# Reading a minibinder's interface with FliS

An isoleucine near the C-terminal end of the bacterial flagellar export chaperone FliS sits amid a cluster of side chains from a designed minibinder. It belongs to a site formed by several FliS helices and their adjoining loops. The structures and binding outcomes here are computed predictions, not experimental measurements.

Target sequence: MSNPYASSAGNAYRETEILSATPGRLVVLTFDGLLAALARARVGITMGNDDVRIAGFDKARLMLGELLAALDVERGGDIARQLSGLYVFLLSELVTLGVRPDVATLDRITGIVRELRDAFHQIADTPRREVA

Starting binder, 63 residues: MIAKKLYKFLSEEQKKIAEEIYKEIKEEYGDKISDDAILAELILYIAQFPGLNASEYIELLKQ

Folding the sequences together gives this model.
């Protein structure tokens, strides 16, 4: 954030920082924010609290937008386009839920998000075999 | 699993890299990590950071 050479090599610096930091950790934190926002929206639906519901869905859309921004659709080929399509589908479902709340649909969306979240950092968190 | 559904969208070059990564991760981790977990995490990194070689992806996966 306070890195003085970000302005002169911004794109290359961001790629290096992402690769040298914990890119999976960053994505996991974003997924966790999305899941927390969906859980907040669920509470809003079940308690009949529109303010809580709307705030939850607004935050969820912001978090999902961050996940979309992380994809390299230009260079990633069909796999990046497919994942982008999944995230766009999830965004469309969140818009529909904002108009017509439905706990069953929300729970299904939450399950998809959780499956994606659980894929990250698994290798880094797994103990290695002692001898290889 | 979402990863199995997405595998078919990898290019042939990406599949070759994925097979190299799979072999090395299984050799190092054995049965402690599932095939689905390796595939899912790898696909997500390829979608975000395309164009790396197998060694570079392995470094990311271990961080």
């Amino acid at each position: 954030m306070s890195n003085p050479y970000a302005s002169s090599a911004g794109n290359a610096y961001r790629e290096t920082e992402i690769l040298s930091a914990t890119p999976g950790r960053l994505v996991v934190l974003t997924f966790d924010g999305l899941l927390a926002a969906l859980a907040r929206a669920r509470v809003g639906i079940t308690m009949g609290n529109d303010d809580v519901r709307i705030a939850g869905f607004d935050k969820a859309r912001l978090m999902l937008g961050e996940l979309l921004a992380a994809l390299d659709v230009e260079r990633g080929g069909d796999i990046a386009r497919q994942l982008s399509g999944l995230y766009v589908f999830l965004l469309s479902e969140l818009v529909t839920l904002g108009v017509r709340p439905d706990v069953a649909t929300l729970d299904r969306i939450t399950g998809i998000v959780r499956e994606l979240r659980d894929a990250f950092h698994q290798i880094a968190d797994t103990p290695r075999r002692e001898v290889a | 699993m979402i990863a199995k559904k997405l595998y078919k969208f990898l290019s042939e070059e990406q599949k070759k890299i994925a097979e190299e990564i799979y072999k090395e991760i299984k050799e190092e981790y054995g049965d402690k990590i599932s095939d689905d977990a390796i595939l899912a995490e790898l696909i997500l990194y390829i979608a975000q950071f395309p164009g790396l070689n197998a060694s570079e992806y392995i470094e990311l996966l271990k961080q």

The isoleucine in question is FliS Ile123. The binder's third helix runs past it and the neighboring Phe120, while its first helix lies against FliS Ile79. Each mutant is built from, and compared with, the current lead, which at first is the starting design.

## 1. L44N and K62R

Problem: What follows from L44N in binder helix 3, together with K62R in helix 4?

Solution: The mutant ranks worse. Leu44 packs against FliS Leu83 and Phe120, whereas Asn44 meets Val27 and Phe120. Position 62 only grazes the target with either side chain. A polar amide probably suits this hydrophobic patch poorly, though the pair leaves the cause open.

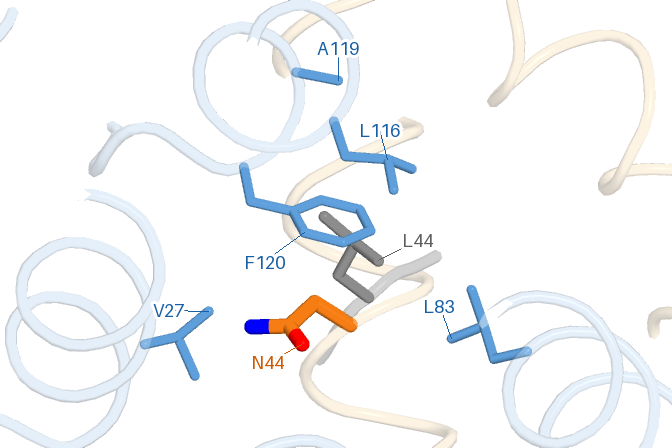
L44N near FliS Val27, Leu83 and Phe120, with the old side chain gray, the new one orange and target residues blue. Dashes in these pictures mark polar contacts in a single prediction; the description keeps to bonds found in a majority of the models.

## 2. E28Y

Problem: How does E28Y, in binder helix 2, affect the design?

Solution: The calculation strongly disfavors it. Glu28 lies against FliS Arg128 and shares a backbone hydrogen bond with Arg129, but the mutant cannot be placed reliably. Losing a negative charge beside these arginines is a plausible cause.

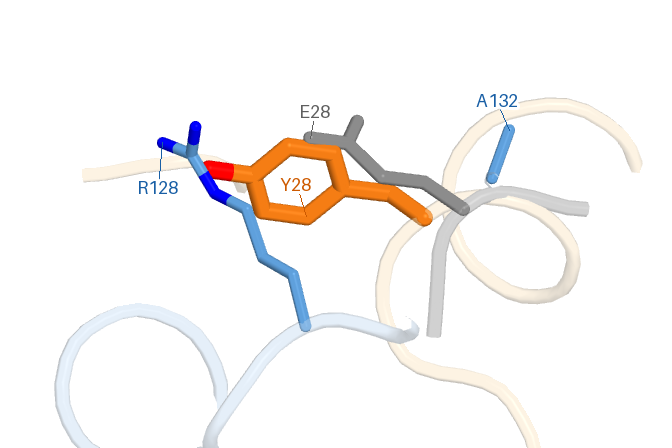
E28Y, laid onto the earlier pose, near FliS Arg128 and Ala132.

## 3. I2L

Problem: What does I2L do at the start of binder helix 1?

Solution: Computed binding goes up, and this mutant becomes the current lead. Ile2 packs against FliS Glu115 and Leu116 and hydrogen-bonds to Glu115 through its backbone. Leu2 merely brushes Glu115 and Ala119. Elsewhere, binder Ala47 gains FliS Ile79 while losing other contacts. The looser fit at position 2 does not explain the gain.

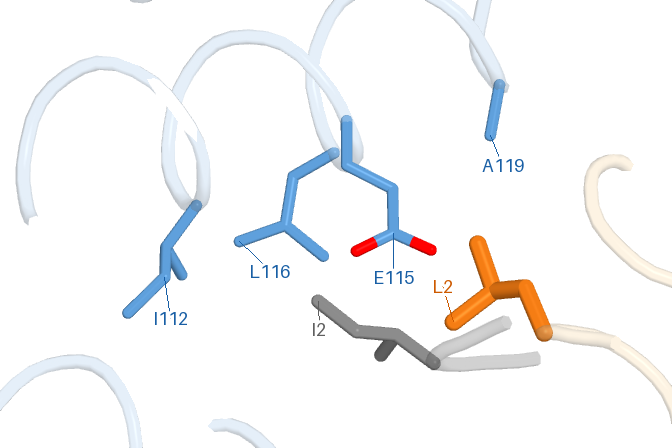
I2L near FliS Glu115, Leu116 and Ala119.

## 4. F49T and P50R

Problem: What happens with F49T and P50R, in the loop after binder helix 3?

Solution: The mutant ranks far worse and has no dependable pose. In the current lead, Phe49 covers FliS Pro23 and Gly24, and Pro50 rests against Asp72, Arg75 and Gly76. The edits remove an aromatic surface and a backbone restraint, and add positive charge near FliS Arg75. Any of these could contribute.

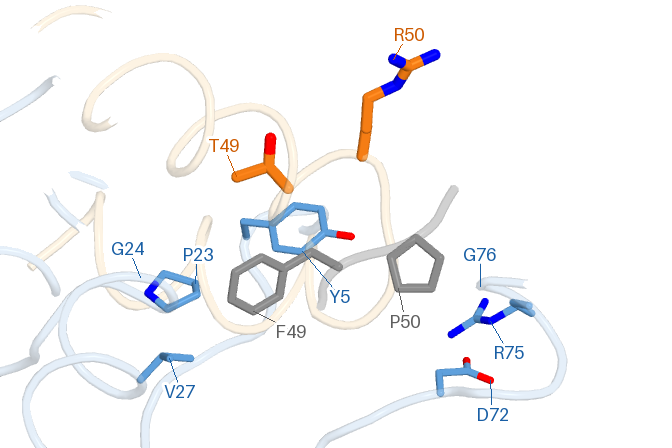
F49T and P50R, laid onto the earlier pose, near FliS Pro23, Gly24, Asp72 and Arg75.

## 5. E41R and F49E

Problem: How does the binder fare with E41R in helix 3 and F49E in the following loop?

Solution: Computed binding drops sharply, and the pose becomes uncertain. Glu41 lies along FliS Ala119 through Ile123, hydrogen-bonding to the backbone of His121, Gln122 and Ile123. Arginine cannot accept hydrogen bonds as a carboxylate does, while Glu49 puts charge where a ring covered FliS Pro23. Either edit could be responsible.

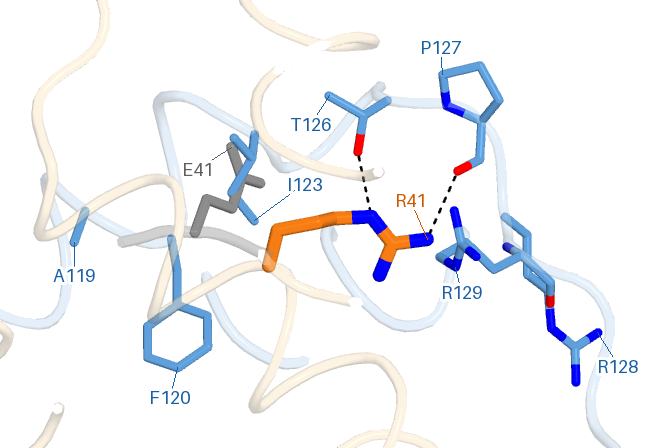
E41R near FliS Ala119, Phe120, Ile123 and Arg128.

## 6. I25E and L61K

Problem: What is the effect of I25E in binder helix 2 with L61K in helix 4?

Solution: The pair is heavily disfavored by the calculation. Ile25 and Leu61 both pack against FliS Ile123, which their charged replacements hardly reach. Position 61 also loses its backbone hydrogen bond with FliS Ala124. Thinner hydrophobic cover on Ile123 is a likely reason, though neither edit is tested alone.

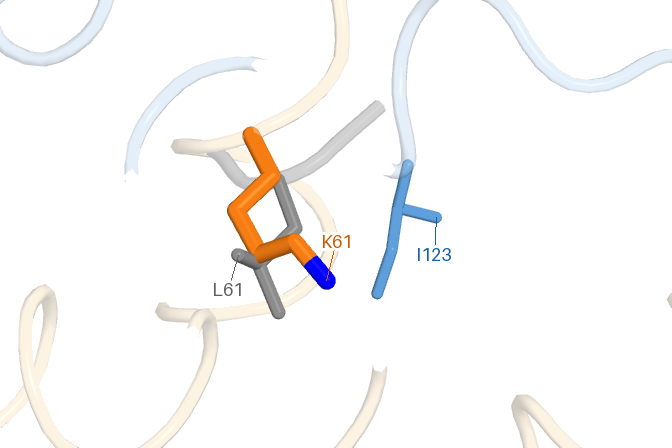
L61K beside FliS Ile123.

## 7. I33V

Problem: What comes of I33V, in the loop between binder helices 2 and 3?

Solution: The mutant ranks much worse. Ile33 touches FliS Gln122, Ile123 and Thr126, while Val33 keeps only Thr126. Valine is just one carbon smaller, which suggests that reach matters here as well as hydrophobicity.

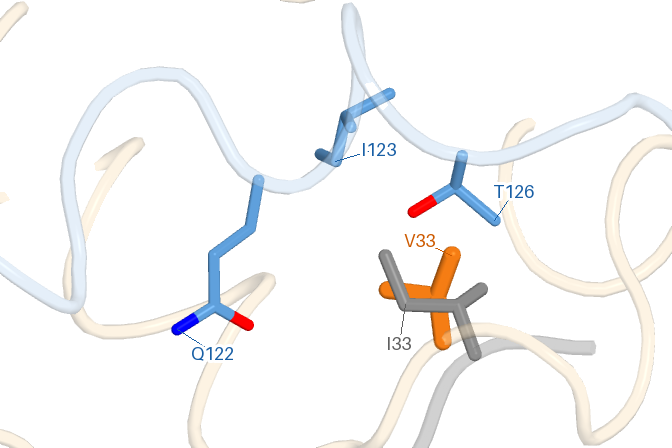
I33V near FliS Gln122, Ile123 and Thr126.

## 8. E41W

Problem: How does E41W, in binder helix 3, compare with the current lead?

Solution: Computed binding goes down. Trp41 still packs against FliS Phe120 and Ile123, but Glu41's hydrogen bonds to the target backbone are gone. A large ring apparently cannot make up for those polar links.

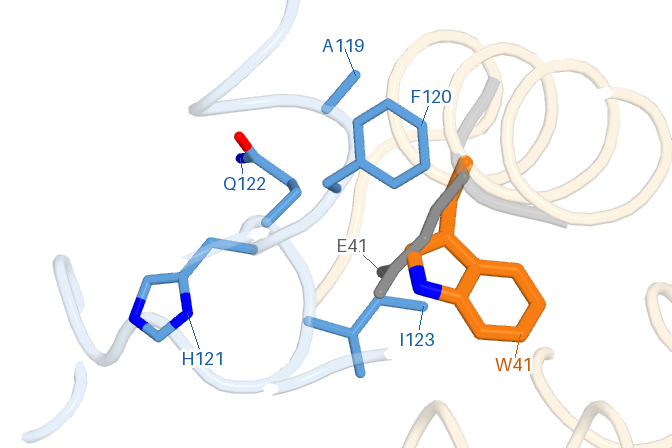
E41W beside FliS Ala119 through Ile123.

## 9. E41Y

Problem: What does E41Y do at the same binder position?

Solution: The calculation disfavors it by a wide margin. Like tryptophan, Tyr41 contacts FliS Phe120 and Ile123, and its hydroxyl restores none of glutamate's hydrogen bonds. That loss may explain why both rings fall behind, but the contacts do not show why tyrosine falls further.

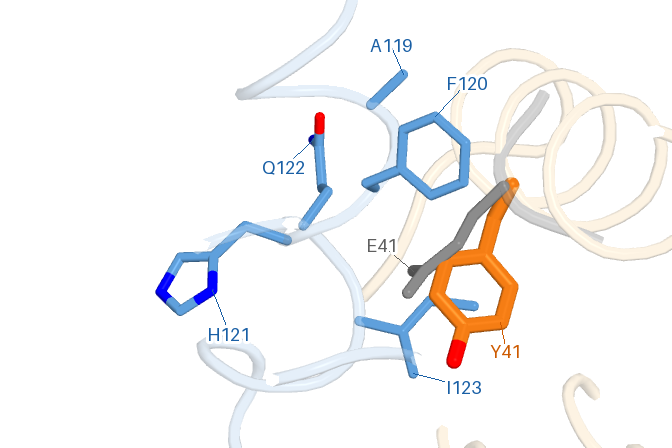
E41Y beside FliS Ala119 through Ile123.

## 10. L2M

Problem: Where does L2M, in binder helix 1, leave the design?

Solution: It ranks far worse. Met2 packs against FliS Glu115 and Leu116, much as the original isoleucine does, whereas Leu2 only skims the surface. Farther away, binder Tyr45 loses FliS Phe120. The contacts offer no clear cause, and closer packing at position 2 evidently need not help.

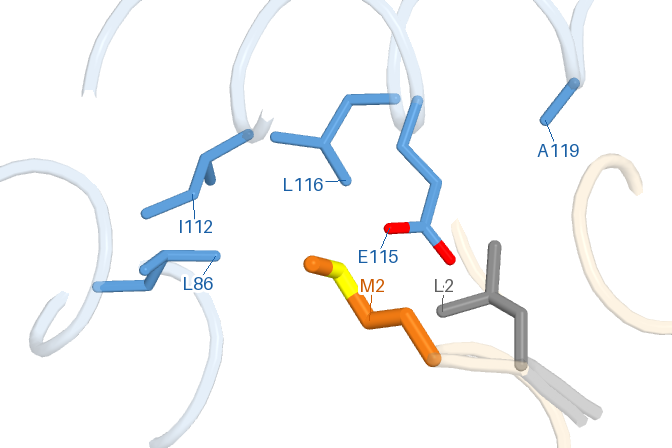
L2M near FliS Glu115, Leu116 and Ala119.

## 11. E27Y and Y29T

Problem: What results from E27Y and Y29T, both in binder helix 2?

Solution: Computed binding is about unchanged, and the current lead stays. Tyr27 keeps the hydrogen bond to FliS Arg129, which uses the binder's backbone. Tyr29 spans FliS Ile123 and Thr126 through Arg128, while Thr29 touches only Thr126. That broad contact may be dispensable, or the edits may offset each other.

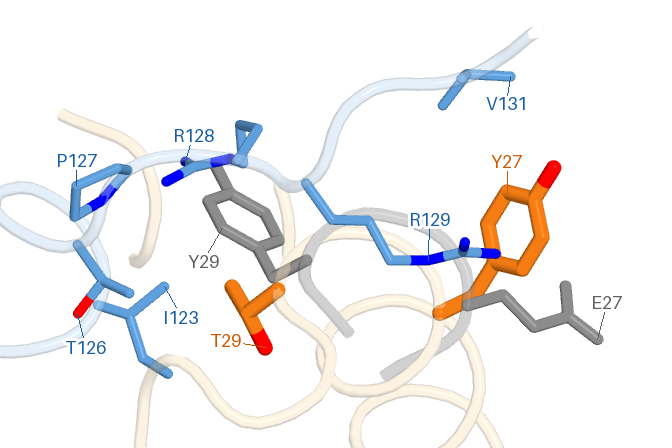
E27Y and Y29T near FliS Ile123, Thr126, Arg128 and Arg129.

## 12. A40L

Problem: How does the design respond to A40L in binder helix 3?

Solution: The edit is favored by the calculation and joins I2L in the current lead. Ala40 scarcely reaches FliS Ala119, but Leu40 packs against it. Binder Leu44 also gains Ala119, and Tyr45 hydrogen-bonds to the backbone of FliS Phe120, although Glu41 loses FliS His121. Leucine probably fills space left by two facing alanines.

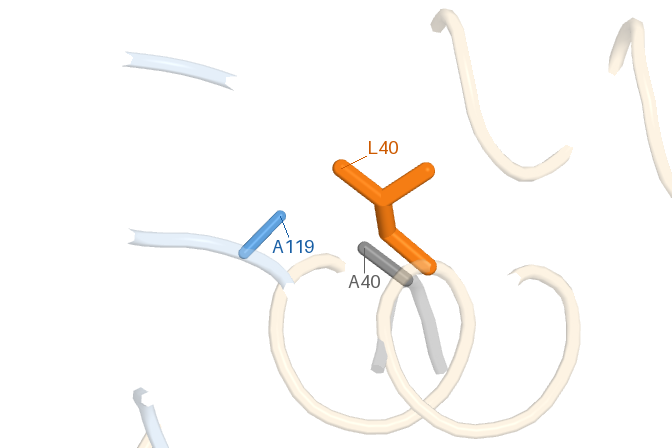
A40L beside FliS Ala119.

## 13. Q48M

Problem: What does Q48M do at the end of binder helix 3?

Solution: The mutant ranks about level and is not carried forward. Gln48 now hydrogen-bonds to FliS Tyr87 and the Leu67 backbone, and packs against Leu71, Leu83 and Phe120. Met48 gives up those bonds and packs against FliS Val27, Ala70 and Phe120. Nonpolar packing seems able to substitute in this mixed environment.

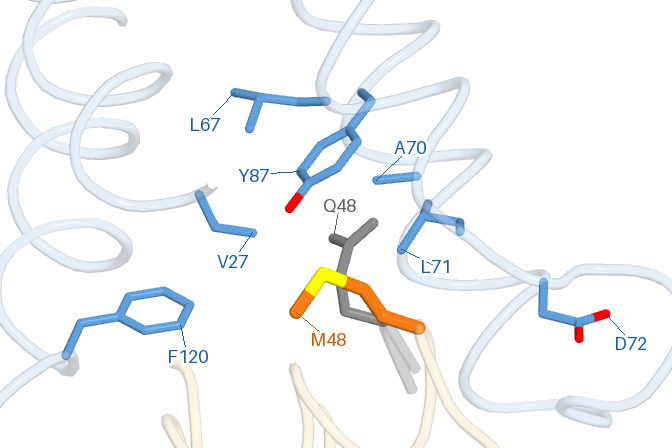
Q48M among FliS Val27, Leu67, Ala70, Tyr87 and Phe120.

## 14. E41P and Q48R

Problem: What follows when binder helix 3 takes both E41P and Q48R?

Solution: Computed binding falls steeply. Pro41 keeps FliS Ala119 and Phe120 but loses the hydrogen bonds to Gln122 and Ile123, and proline may distort the helix. Arg48 gives up glutamine's hydrogen bonds and brings charge against FliS Val27 and Ala70. The two effects cannot be separated.

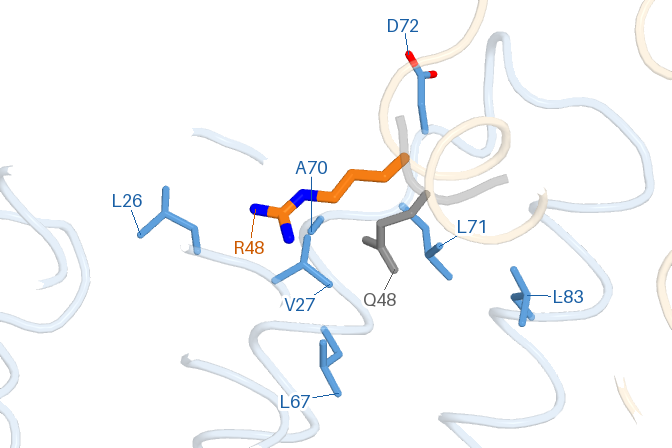
Q48R near FliS Val27, Leu67, Ala70 and Leu71.

## 15. L44N

Problem: How does L44N, in binder helix 3, fare without an accompanying edit?

Solution: It ranks far below the current lead. Leu44 now packs against FliS Ala119 and Phe120, and Asn44 retains only Phe120. Binder Glu41 also loses its hydrogen bond to FliS Gln122. With the edit isolated, a need for a hydrophobic side chain here is better supported.

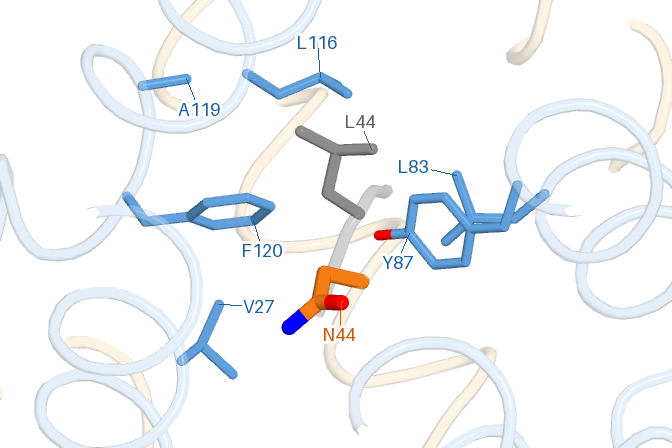
L44N near FliS Leu83, Ala119 and Phe120.

## 16. P50T and L60F

Problem: What is the effect of P50T, after binder helix 3, with L60F in helix 4?

Solution: The calculation strongly disfavors the mutant and finds no trustworthy placement. In the current lead, Pro50 sits against FliS Arg75 and Gly76, and Leu60 against Pro23. Threonine may loosen the loop, or phenylalanine may crowd its surroundings, but both ideas are conjecture.

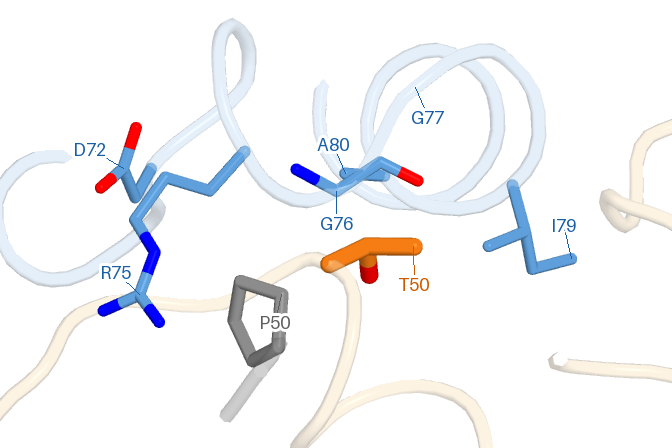
P50T, laid onto the earlier pose, near FliS Asp72, Arg75 and Gly76.

## 17. A37G and F49L

Problem: What happens with A37G in binder helix 3 and F49L in the loop beyond it?

Solution: Computed binding goes down markedly, leaving the pose unresolved. Ala37 only grazes FliS Gln122, but glycine tends to destabilize helices. Phe49 covers FliS Pro23, Gly24 and Val27, a surface that leucine may cover less well. Neither edit can be singled out.

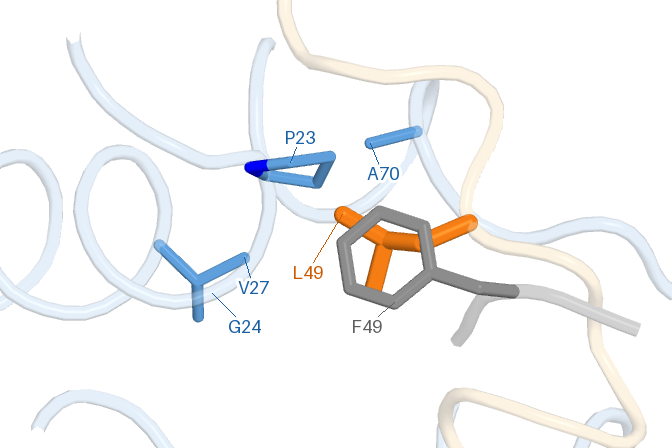
F49L near FliS Pro23, Gly24 and Val27.

## 18. L60M and L61I

Problem: How do L60M and L61I, neighbors in binder helix 4, affect the design?

Solution: The mutant ranks better, and both edits enter the current lead. Met60 keeps leucine's contact with FliS Pro23. Ile61 stays on FliS Ile123, though the backbone hydrogen bond with Ala124 disappears. A subtly better hydrophobic fit is possible, but the contacts neither explain the gain nor assign it to one edit.

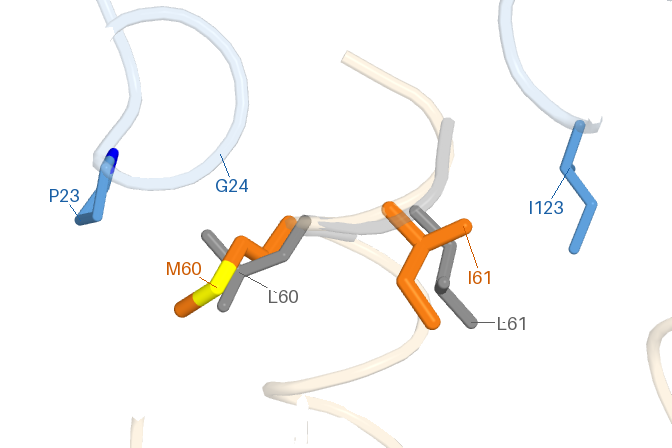
L60M and L61I near FliS Pro23, Gly24 and Ile123.

## 19. E41I

Problem: What does E41I do in binder helix 3?

Solution: The edit is disfavored by the calculation. Ile41 packs against FliS Ala119, Gln122 and Ile123, but loses Phe120 and cannot form glutamate's hydrogen bonds to the target backbone. As with the aromatic replacements, packing alone appears insufficient.

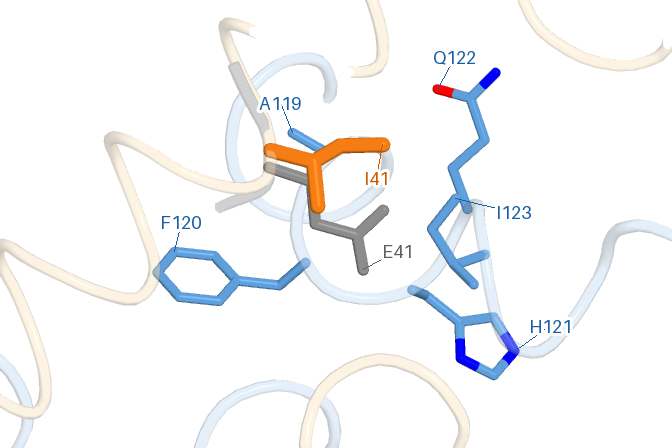
E41I beside FliS Ala119 through Ile123.

## The overall best design

The best design carries I2L, A40L, L60M and L61I. It ranks far better than the start, and its interface is predicted with confidence.

Final binder: MLAKKLYKFLSEEQKKIAEEIYKEIKEEYGDKISDDAILLELILYIAQFPGLNASEYIEMIKQ

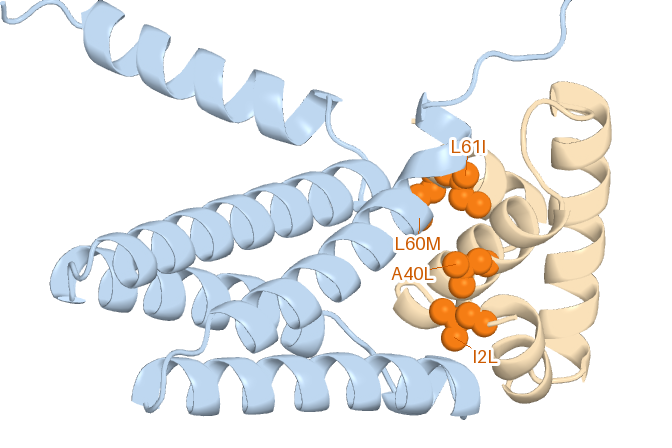
The final complex, with FliS pale blue, the binder pale orange and side chains that differ from the start shown as orange spheres.

## What FliS wants from a binder

The predictions favor an interface centered on FliS Ala119 through Ile123. Binder Leu40 and Leu44 supply hydrophobic packing there, while Glu41 accepts hydrogen bonds from the target backbone. Every mutant replacing that glutamate ranks worse. Around FliS Ile123, the calculations favor nonpolar side chains with enough reach, as in binder Ile25, Ile33 and Ile61.

Toward the edges, the predictions favor binder Glu28, which forms a salt bridge with FliS Arg128 in the final model, and Leu2, for reasons the contacts leave unclear. Binder Phe49 and Met60 cover FliS Pro23, and Pro50 meets Arg75 and Gly76. Keeping Phe49 and Pro50 is prudent, although they change only in paired edits. Binder Leu6, Phe9, Leu10 and Ile43 pack around FliS Ile79 but remain untested.

Binder positions 27, 29 and 48 appear to allow some variation. The predictions argue against a polar residue at 44, a shorter side chain at 33, added charges beside FliS Ile123, and trading the carboxylate at 28 or 41 for an aromatic ring.